# Nanobody design review: DUF5615 domain-containing protein

The surface under review lies near the C-terminus of a bacterial DUF5615 domain-containing protein. It spans a helix with both charged and hydrophobic side chains, a neighbouring strand and the tail of the chain. Every structure and binding effect here is a computed estimate, presumably reasonable but not measured.

Target sequence: MIKLLADENFDNTIIRGLLRRQPNIDIIRVQDTELSGANDPTVLAWAAKENRILLTHDVATITRYAYERIAKEQAMPGVIEVVSGSQVGRVIEDILMLLECSFDGELADQIYYLPLP

Starting nanobody (VHH): QVQLVESGGGLVQPGGSLRLSCAASGFTFSRNMMTWVRQAPGKGPEWIAVIAKDVSLHRTDSTKGRFTISRDNAKNTLYLQMTSLKPEDTALYYCAKINLGLRDDPIEYRGPGTQVTVSS

Numbering runs sequentially along each chain, without an antibody scheme. Each candidate is compared with its parent, the best design so far. All mutations are in the binder.

## 1. R59G + R103Y

This candidate replaces arginines in CDR2 and CDR3, whose contacts are unknown because the starting design has no reliable pose. R59G + R103Y is predicted to disfavor binding. The candidate cannot be placed reliably either, so no structural reason is available, and the parent stays.

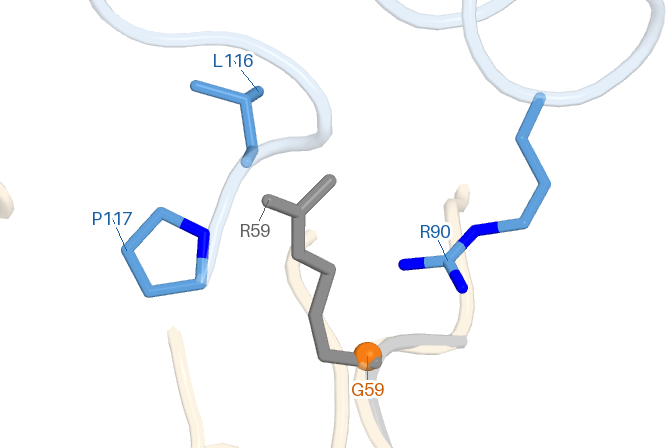
R59G near target R90, L116 and P117, with the parent laid onto the candidate's pose, the old side chain gray, the new one orange and target residues blue. Dashes in these pictures mark polar contacts in a single prediction; the text follows the consensus of the predictions, so the two can differ.

## 2. R31G + R59N

Arginines in CDR1 and CDR2, neither with known contacts, become small neutral residues. In the R31G + R59N variant, modelled binding is weaker than in the parent. The pose remains uncertain, and both mutations are dropped.

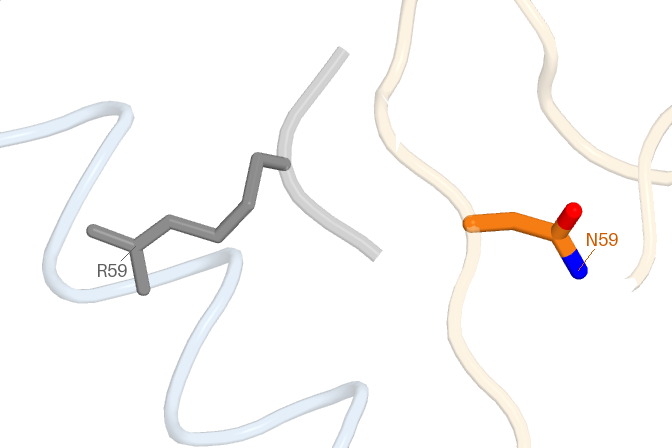
R59N, with the parent laid onto the candidate's pose and no target residue near enough to draw.

## 3. L100V + R103F

In CDR3, still without defined contacts, a leucine shortens and an arginine turns aromatic. Computed for L100V + R103F: weaker binding. There is again no trustworthy pose to explain the loss, and the starting design remains the parent.

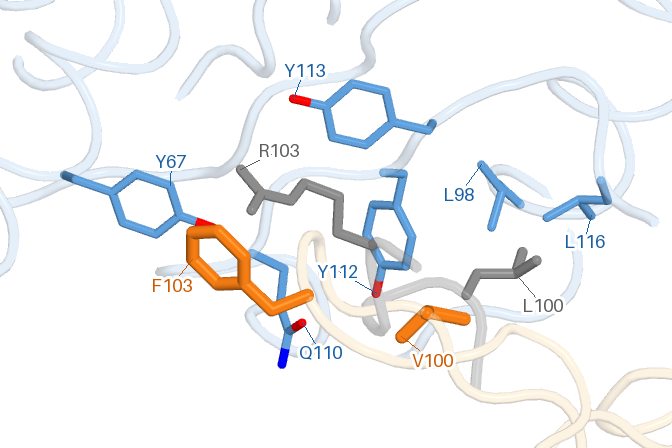
L100V + R103F with target Y67, L98, Q110, Y112, Y113 and L116.

## 4. R31K + V55H

CDR1 exchanges one positive residue for another, and a CDR2 valine becomes histidine; neither old residue has known partners. The short version for R31K + V55H: likely far better binding. The complex now has a credible pose, with H55 against target M97 and E100, while K31 makes no lasting contact. This comparison cannot divide the credit, and both mutations carry forward.

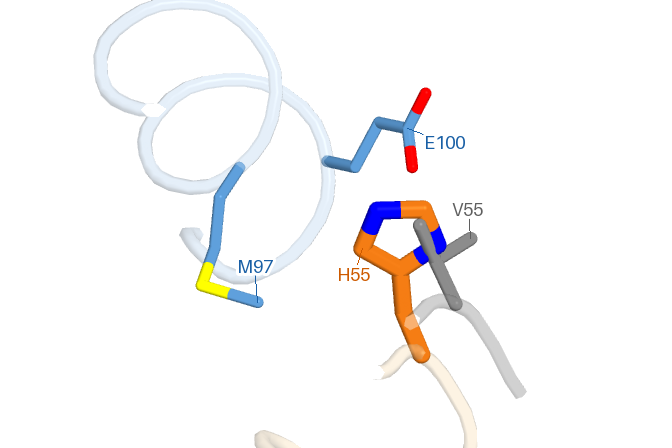
V55H beside target M97 and E100.

## 5. S56V + L57K

In CDR2, S56 grazes target M97, and L57 lies against E93 and M97 on the target helix. S56V + L57K is predicted to disfavor binding. V56 has no stable contact, K57 keeps the leucine's partners, and binder L100 gains a backbone hydrogen bond with target Y113 and packing against L114. A charge beside the methionine may offset those gains, but the contacts do not settle it. The parent stays.

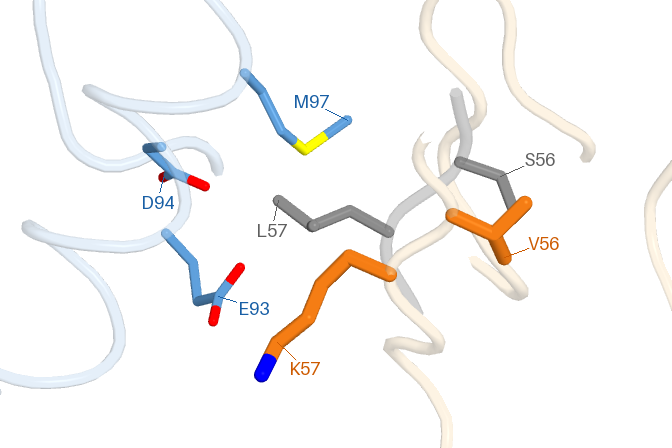
S56V + L57K with target E93, D94 and M97.

## 6. K53Y + L57Y

Tyrosines replace CDR2 residues K53, which rests on target C101, and L57, which covers target E93 and M97. In this variant, predicted binding is weaker than in the parent. Y53 finds no steady partner, and Y57 meets target L96, M97 and E100. The rings may be too bulky for the parent's fit along the helix, and neither is kept.

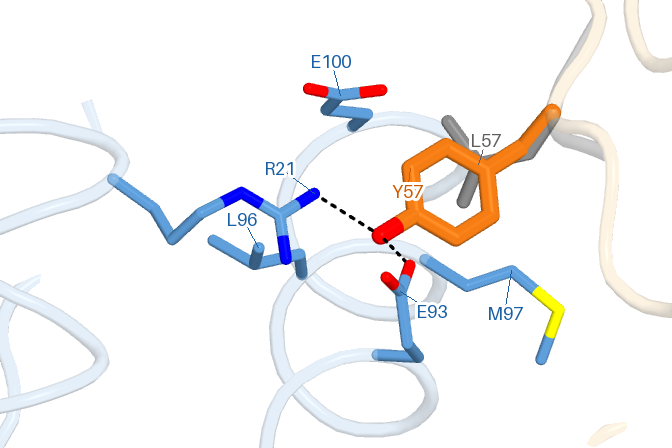
L57Y near target R21, E93, L96, M97 and E100, with the parent laid onto the candidate's pose.

## 7. G101Q

Glutamine replaces a CDR3 glycine that only brushes Q110, I111 and Y112 on the target strand. Computed for G101Q: much weaker binding. The candidate has no dependable pose, so why this parent responds badly to glutamine is unclear. Glycine stays.

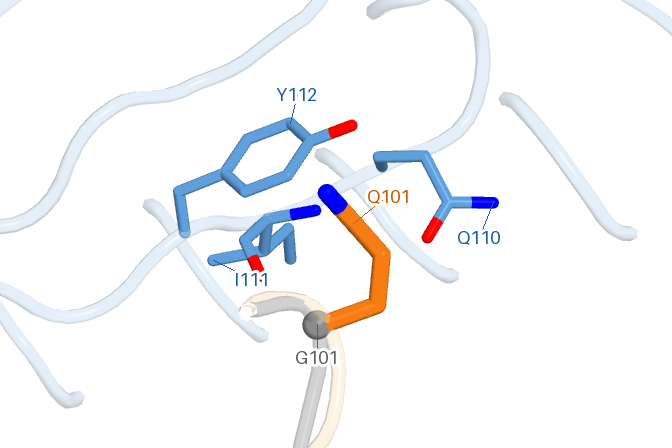
G101Q laid onto the parent's pose, beside target Q110, I111 and Y112.

## 8. H55V

CDR2 residue H55, in contact with target M97 and E100, returns to valine. The short version for H55V: likely far better binding. V55 keeps those partners and adds C101. Binder K53 and R59 gain salt bridges to target E106 and E93 respectively, and binder I98 meets target L116. The compact valine probably lets the loop seat more closely.

This candidate becomes the parent. It differs from the start only by R31K, which therefore accounts for its predicted advantage over the start, although no contact explains why.

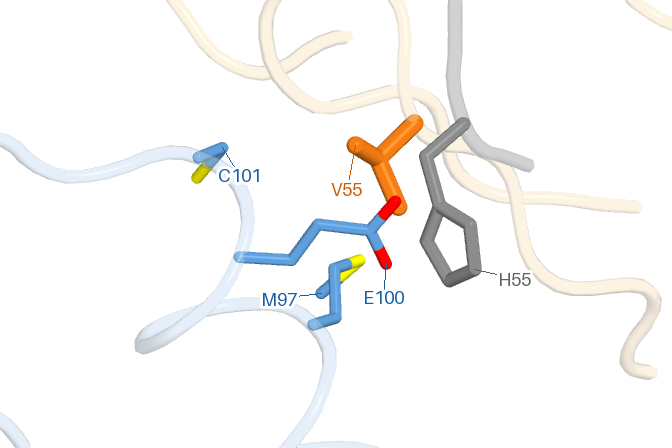
H55V with target M97, E100 and C101.

## 9. L57K + G101I

In CDR2, L57 sits against target E93 and M97; in CDR3, G101 lightly touches target I111 and Y113. L57K + G101I is predicted to disfavor binding strongly. K57 forms a salt bridge with E93 and stays on M97, while I101 reaches target Q110 and Y112. These plausible contacts do not explain the loss, a reminder that an added salt bridge need not improve a design. Both mutations are dropped.

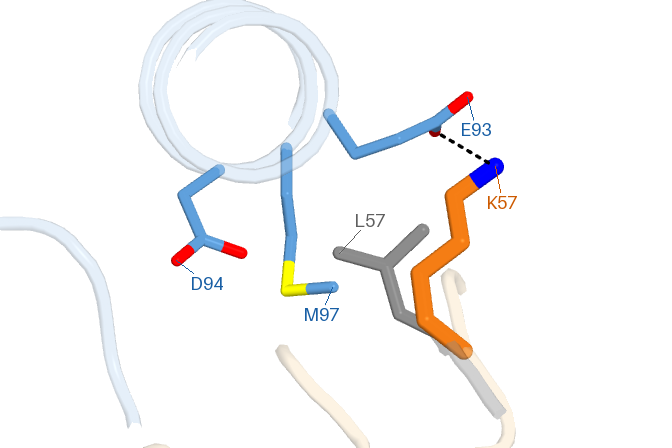
L57K with target E93, D94 and M97.

## 10. S56T + R103E

S56 in CDR2, without a steady partner, gains a methyl group, and R103 in CDR3, against target V59 and Y113, reverses charge. In this variant, modelled binding is far weaker than in the parent. No reliable pose remains. Glutamate may suit that largely nonpolar patch poorly, but its effect is not isolated. The parent stays.

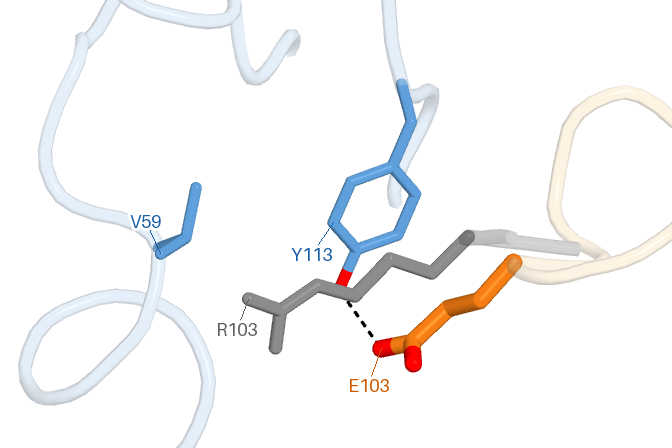
R103E beside target V59 and Y113.

## 11. D104P + P106G

In CDR3, D104 has no lasting target contact, whereas P106 lies on L116 and P117 of the target tail. Computed for D104P + P106G: much weaker binding. The pose becomes uncertain. Moving a proline and adding a flexible glycine could reshape the loop as well as remove packing against the tail. Neither mutation is kept.

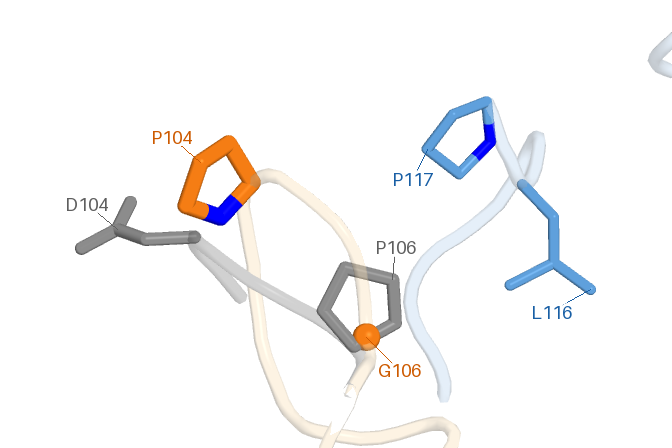
D104P + P106G laid onto the parent's pose, near target L116 and P117.

## 12. R103T

Threonine replaces the CDR3 arginine that leans on target V59 and Y113. The short version for R103T: likely far worse binding. The candidate cannot be placed with confidence. Position 103 alone is responsible, perhaps because a β-branched side chain suits this loop poorly. Arginine stays.

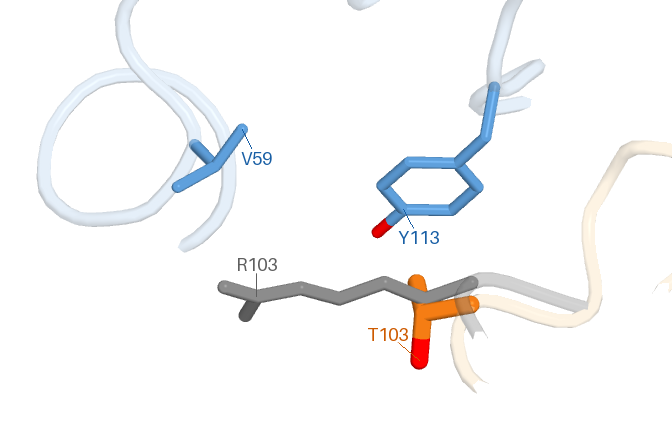
R103T laid onto the parent's pose, with target V59 and Y113.

## 13. R59F + L102E

Although close to the positive target R90, binder R59 in CDR2 forms salt bridges with E93 and D94, hydrogen-bonds to the backbone of L116 and P117, and rests against L116. L102 in CDR3 just grazes target Y113. R59F + L102E is predicted to disfavor binding strongly. No credible pose survives. Phenylalanine cannot supply the arginine's polar network, a likely cause, though L102E may contribute. Both are dropped.

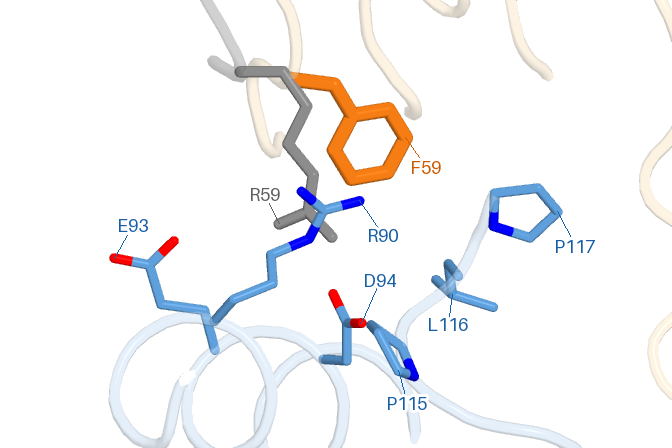
R59F with target R90, E93, D94, P115, L116 and P117.

## 14. K31R + R103E

K31 in CDR1, with no stable contact, reverts to arginine, and R103, on target V59 and Y113, becomes glutamate. In this variant, expected binding is far weaker than in the parent. The pose is unresolved. Either mutation could be responsible, given the earlier results at both positions, and the parent stays.

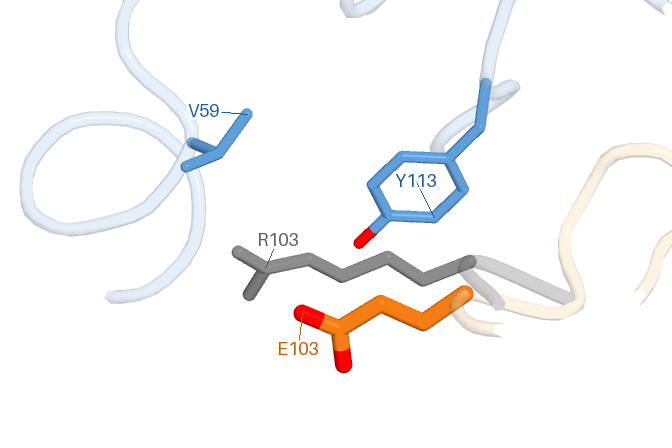
R103E laid onto the parent's pose, near target V59 and Y113.

## 15. S56T + G101Q

S56 in CDR2 has no steady partner, and G101 in CDR3 skims target I111 and Y113. Computed for S56T + G101Q: tighter binding. Q101 lies against target Q110 and Y112, T56 makes no lasting contact, and binder R103 loses touch with target V59. Added packing on the strand may help, but neither mutation can take sole credit. G101Q fares badly alongside H55 and S56 in candidate 7, so its effect appears to depend on context. Both mutations carry forward.

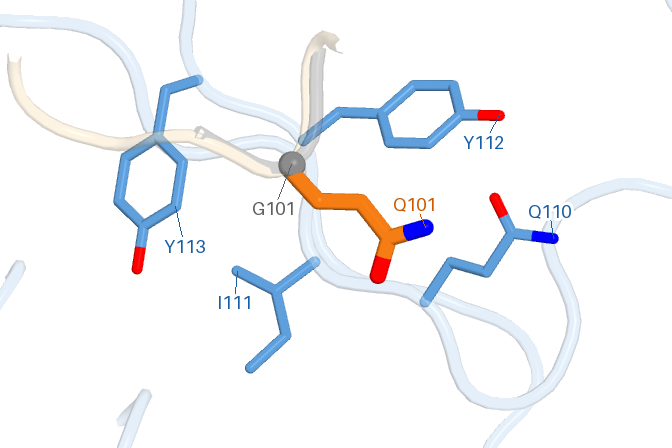
G101Q with target Q110, I111, Y112 and Y113.

## 16. R103A

R103 in CDR3, now touching only target Y113, is trimmed to alanine. The short version for R103A: likely no change. A103 still meets Y113, suggesting that this parent needs neither length nor positive charge here. With no clear gain, the parent keeps its arginine.

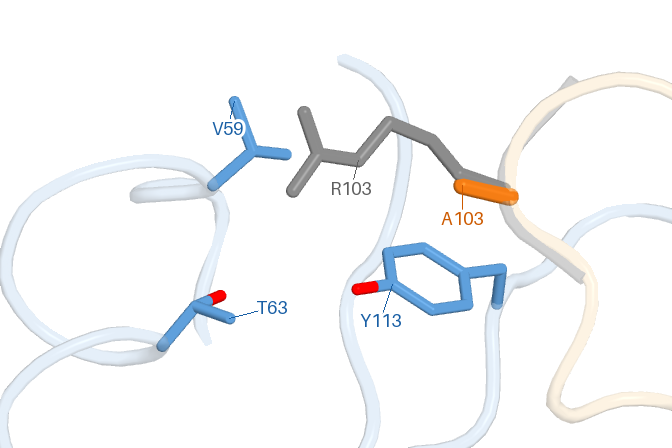
R103A with target V59, T63 and Y113.

## 17. Q101Y

Tyrosine replaces the CDR3 glutamine lying against target Q110 and Y112. Q101Y is predicted to disfavor binding strongly. Y101 keeps both partners, but packing is lost between binder R59 and target R90, and between binder L100 and target L114. The rigid ring may displace other parts of the interface. Glutamine stays.

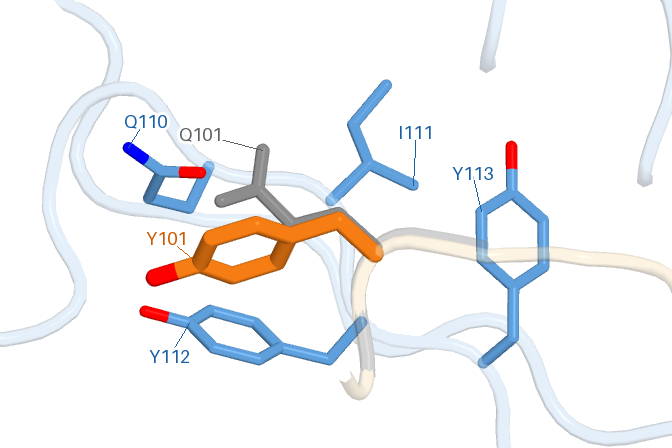
Q101Y beside target Q110, I111, Y112 and Y113.

## 18. A52V + L57H

In CDR2, A52 fits against target M97 and C101, and L57 against E93 and M97. In the A52V + L57H variant, modelled binding is weaker than in the parent. V52 keeps the alanine's partners, while H57 retains only M97. Binder V50 and V55 lose M97, and R59 loses its salt bridge to E93. Extra bulk at 52 or polarity at 57 may unseat the loop, and neither is kept.

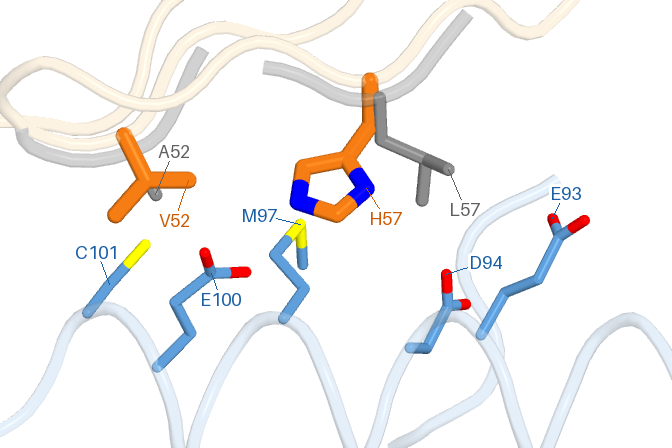
A52V + L57H with target E93, D94, M97, E100 and C101.

## 19. M33G + K53T

M33 in CDR1 touches target M97, while K53 in CDR2 hydrogen-bonds to the target C101 backbone and forms a salt bridge with E106. Computed for M33G + K53T: much weaker binding. The pose is no longer dependable. Glycine offers no side-chain packing and threonine no charge, so either loss could matter. The parent stays.

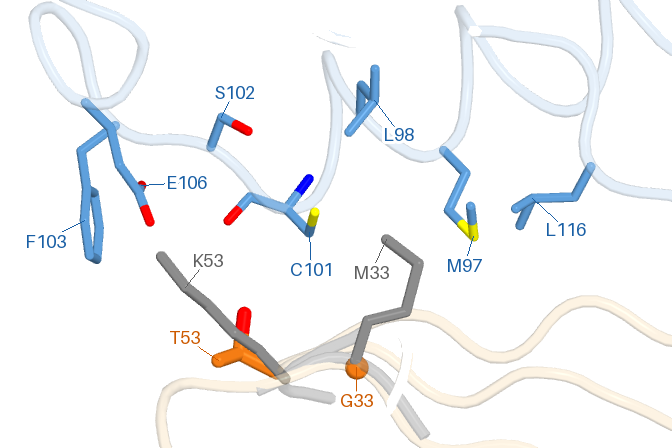
M33G + K53T laid onto the parent's pose, near target residues including M97, C101 and E106.

## What the target wants

The best design is candidate 15, which carries R31K + S56T + G101Q and is predicted to bind far better than the start, with a confidently modelled interface.

Final sequence: QVQLVESGGGLVQPGGSLRLSCAASGFTFSKNMMTWVRQAPGKGPEWIAVIAKDVTLHRTDSTKGRFTISRDNAKNTLYLQMTSLKPEDTALYYCAKINLQLRDDPIEYRGPGTQVTVSS

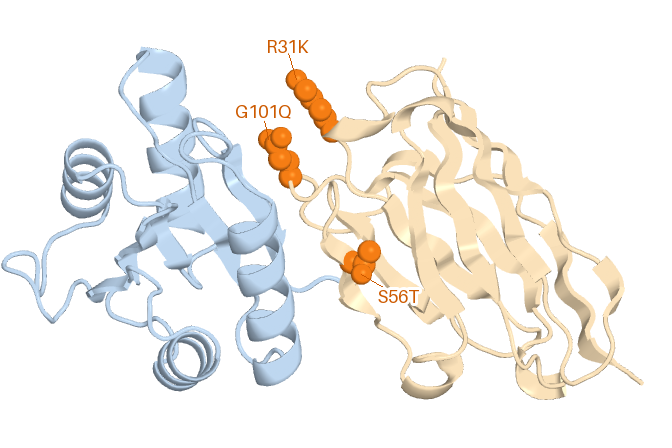
The whole final complex, with the target pale blue, the binder pale orange and the side chains that differ from the start as orange spheres.

The predictions favor hydrophobic cover over two target residues. M97 is surrounded by binder M33, V50, A52, V55 and L57, and L116 by binder W47, V50, I98, L100 and P106. L100 also pairs its backbone with target Y113. Long positive side chains complete the fit, with K53 reaching target E106 and R59 reaching target E93, D94 and the tail backbone. Most of these roles rest on modelled contacts or paired mutations, but the preference for valine over histidine at 55 is isolated.

The predictions also favor lysine over arginine at binder position 31, for no visible reason, and glutamine at 101 when V55 and T56 accompany it. In that setting, position 103 accepts arginine or alanine. They argue against tyrosine at 101 and threonine at 103. On the weaker evidence of paired mutations, they also argue against glutamate at 103, charged or aromatic replacements for L57, and giving up M33, K53, R59 or P106.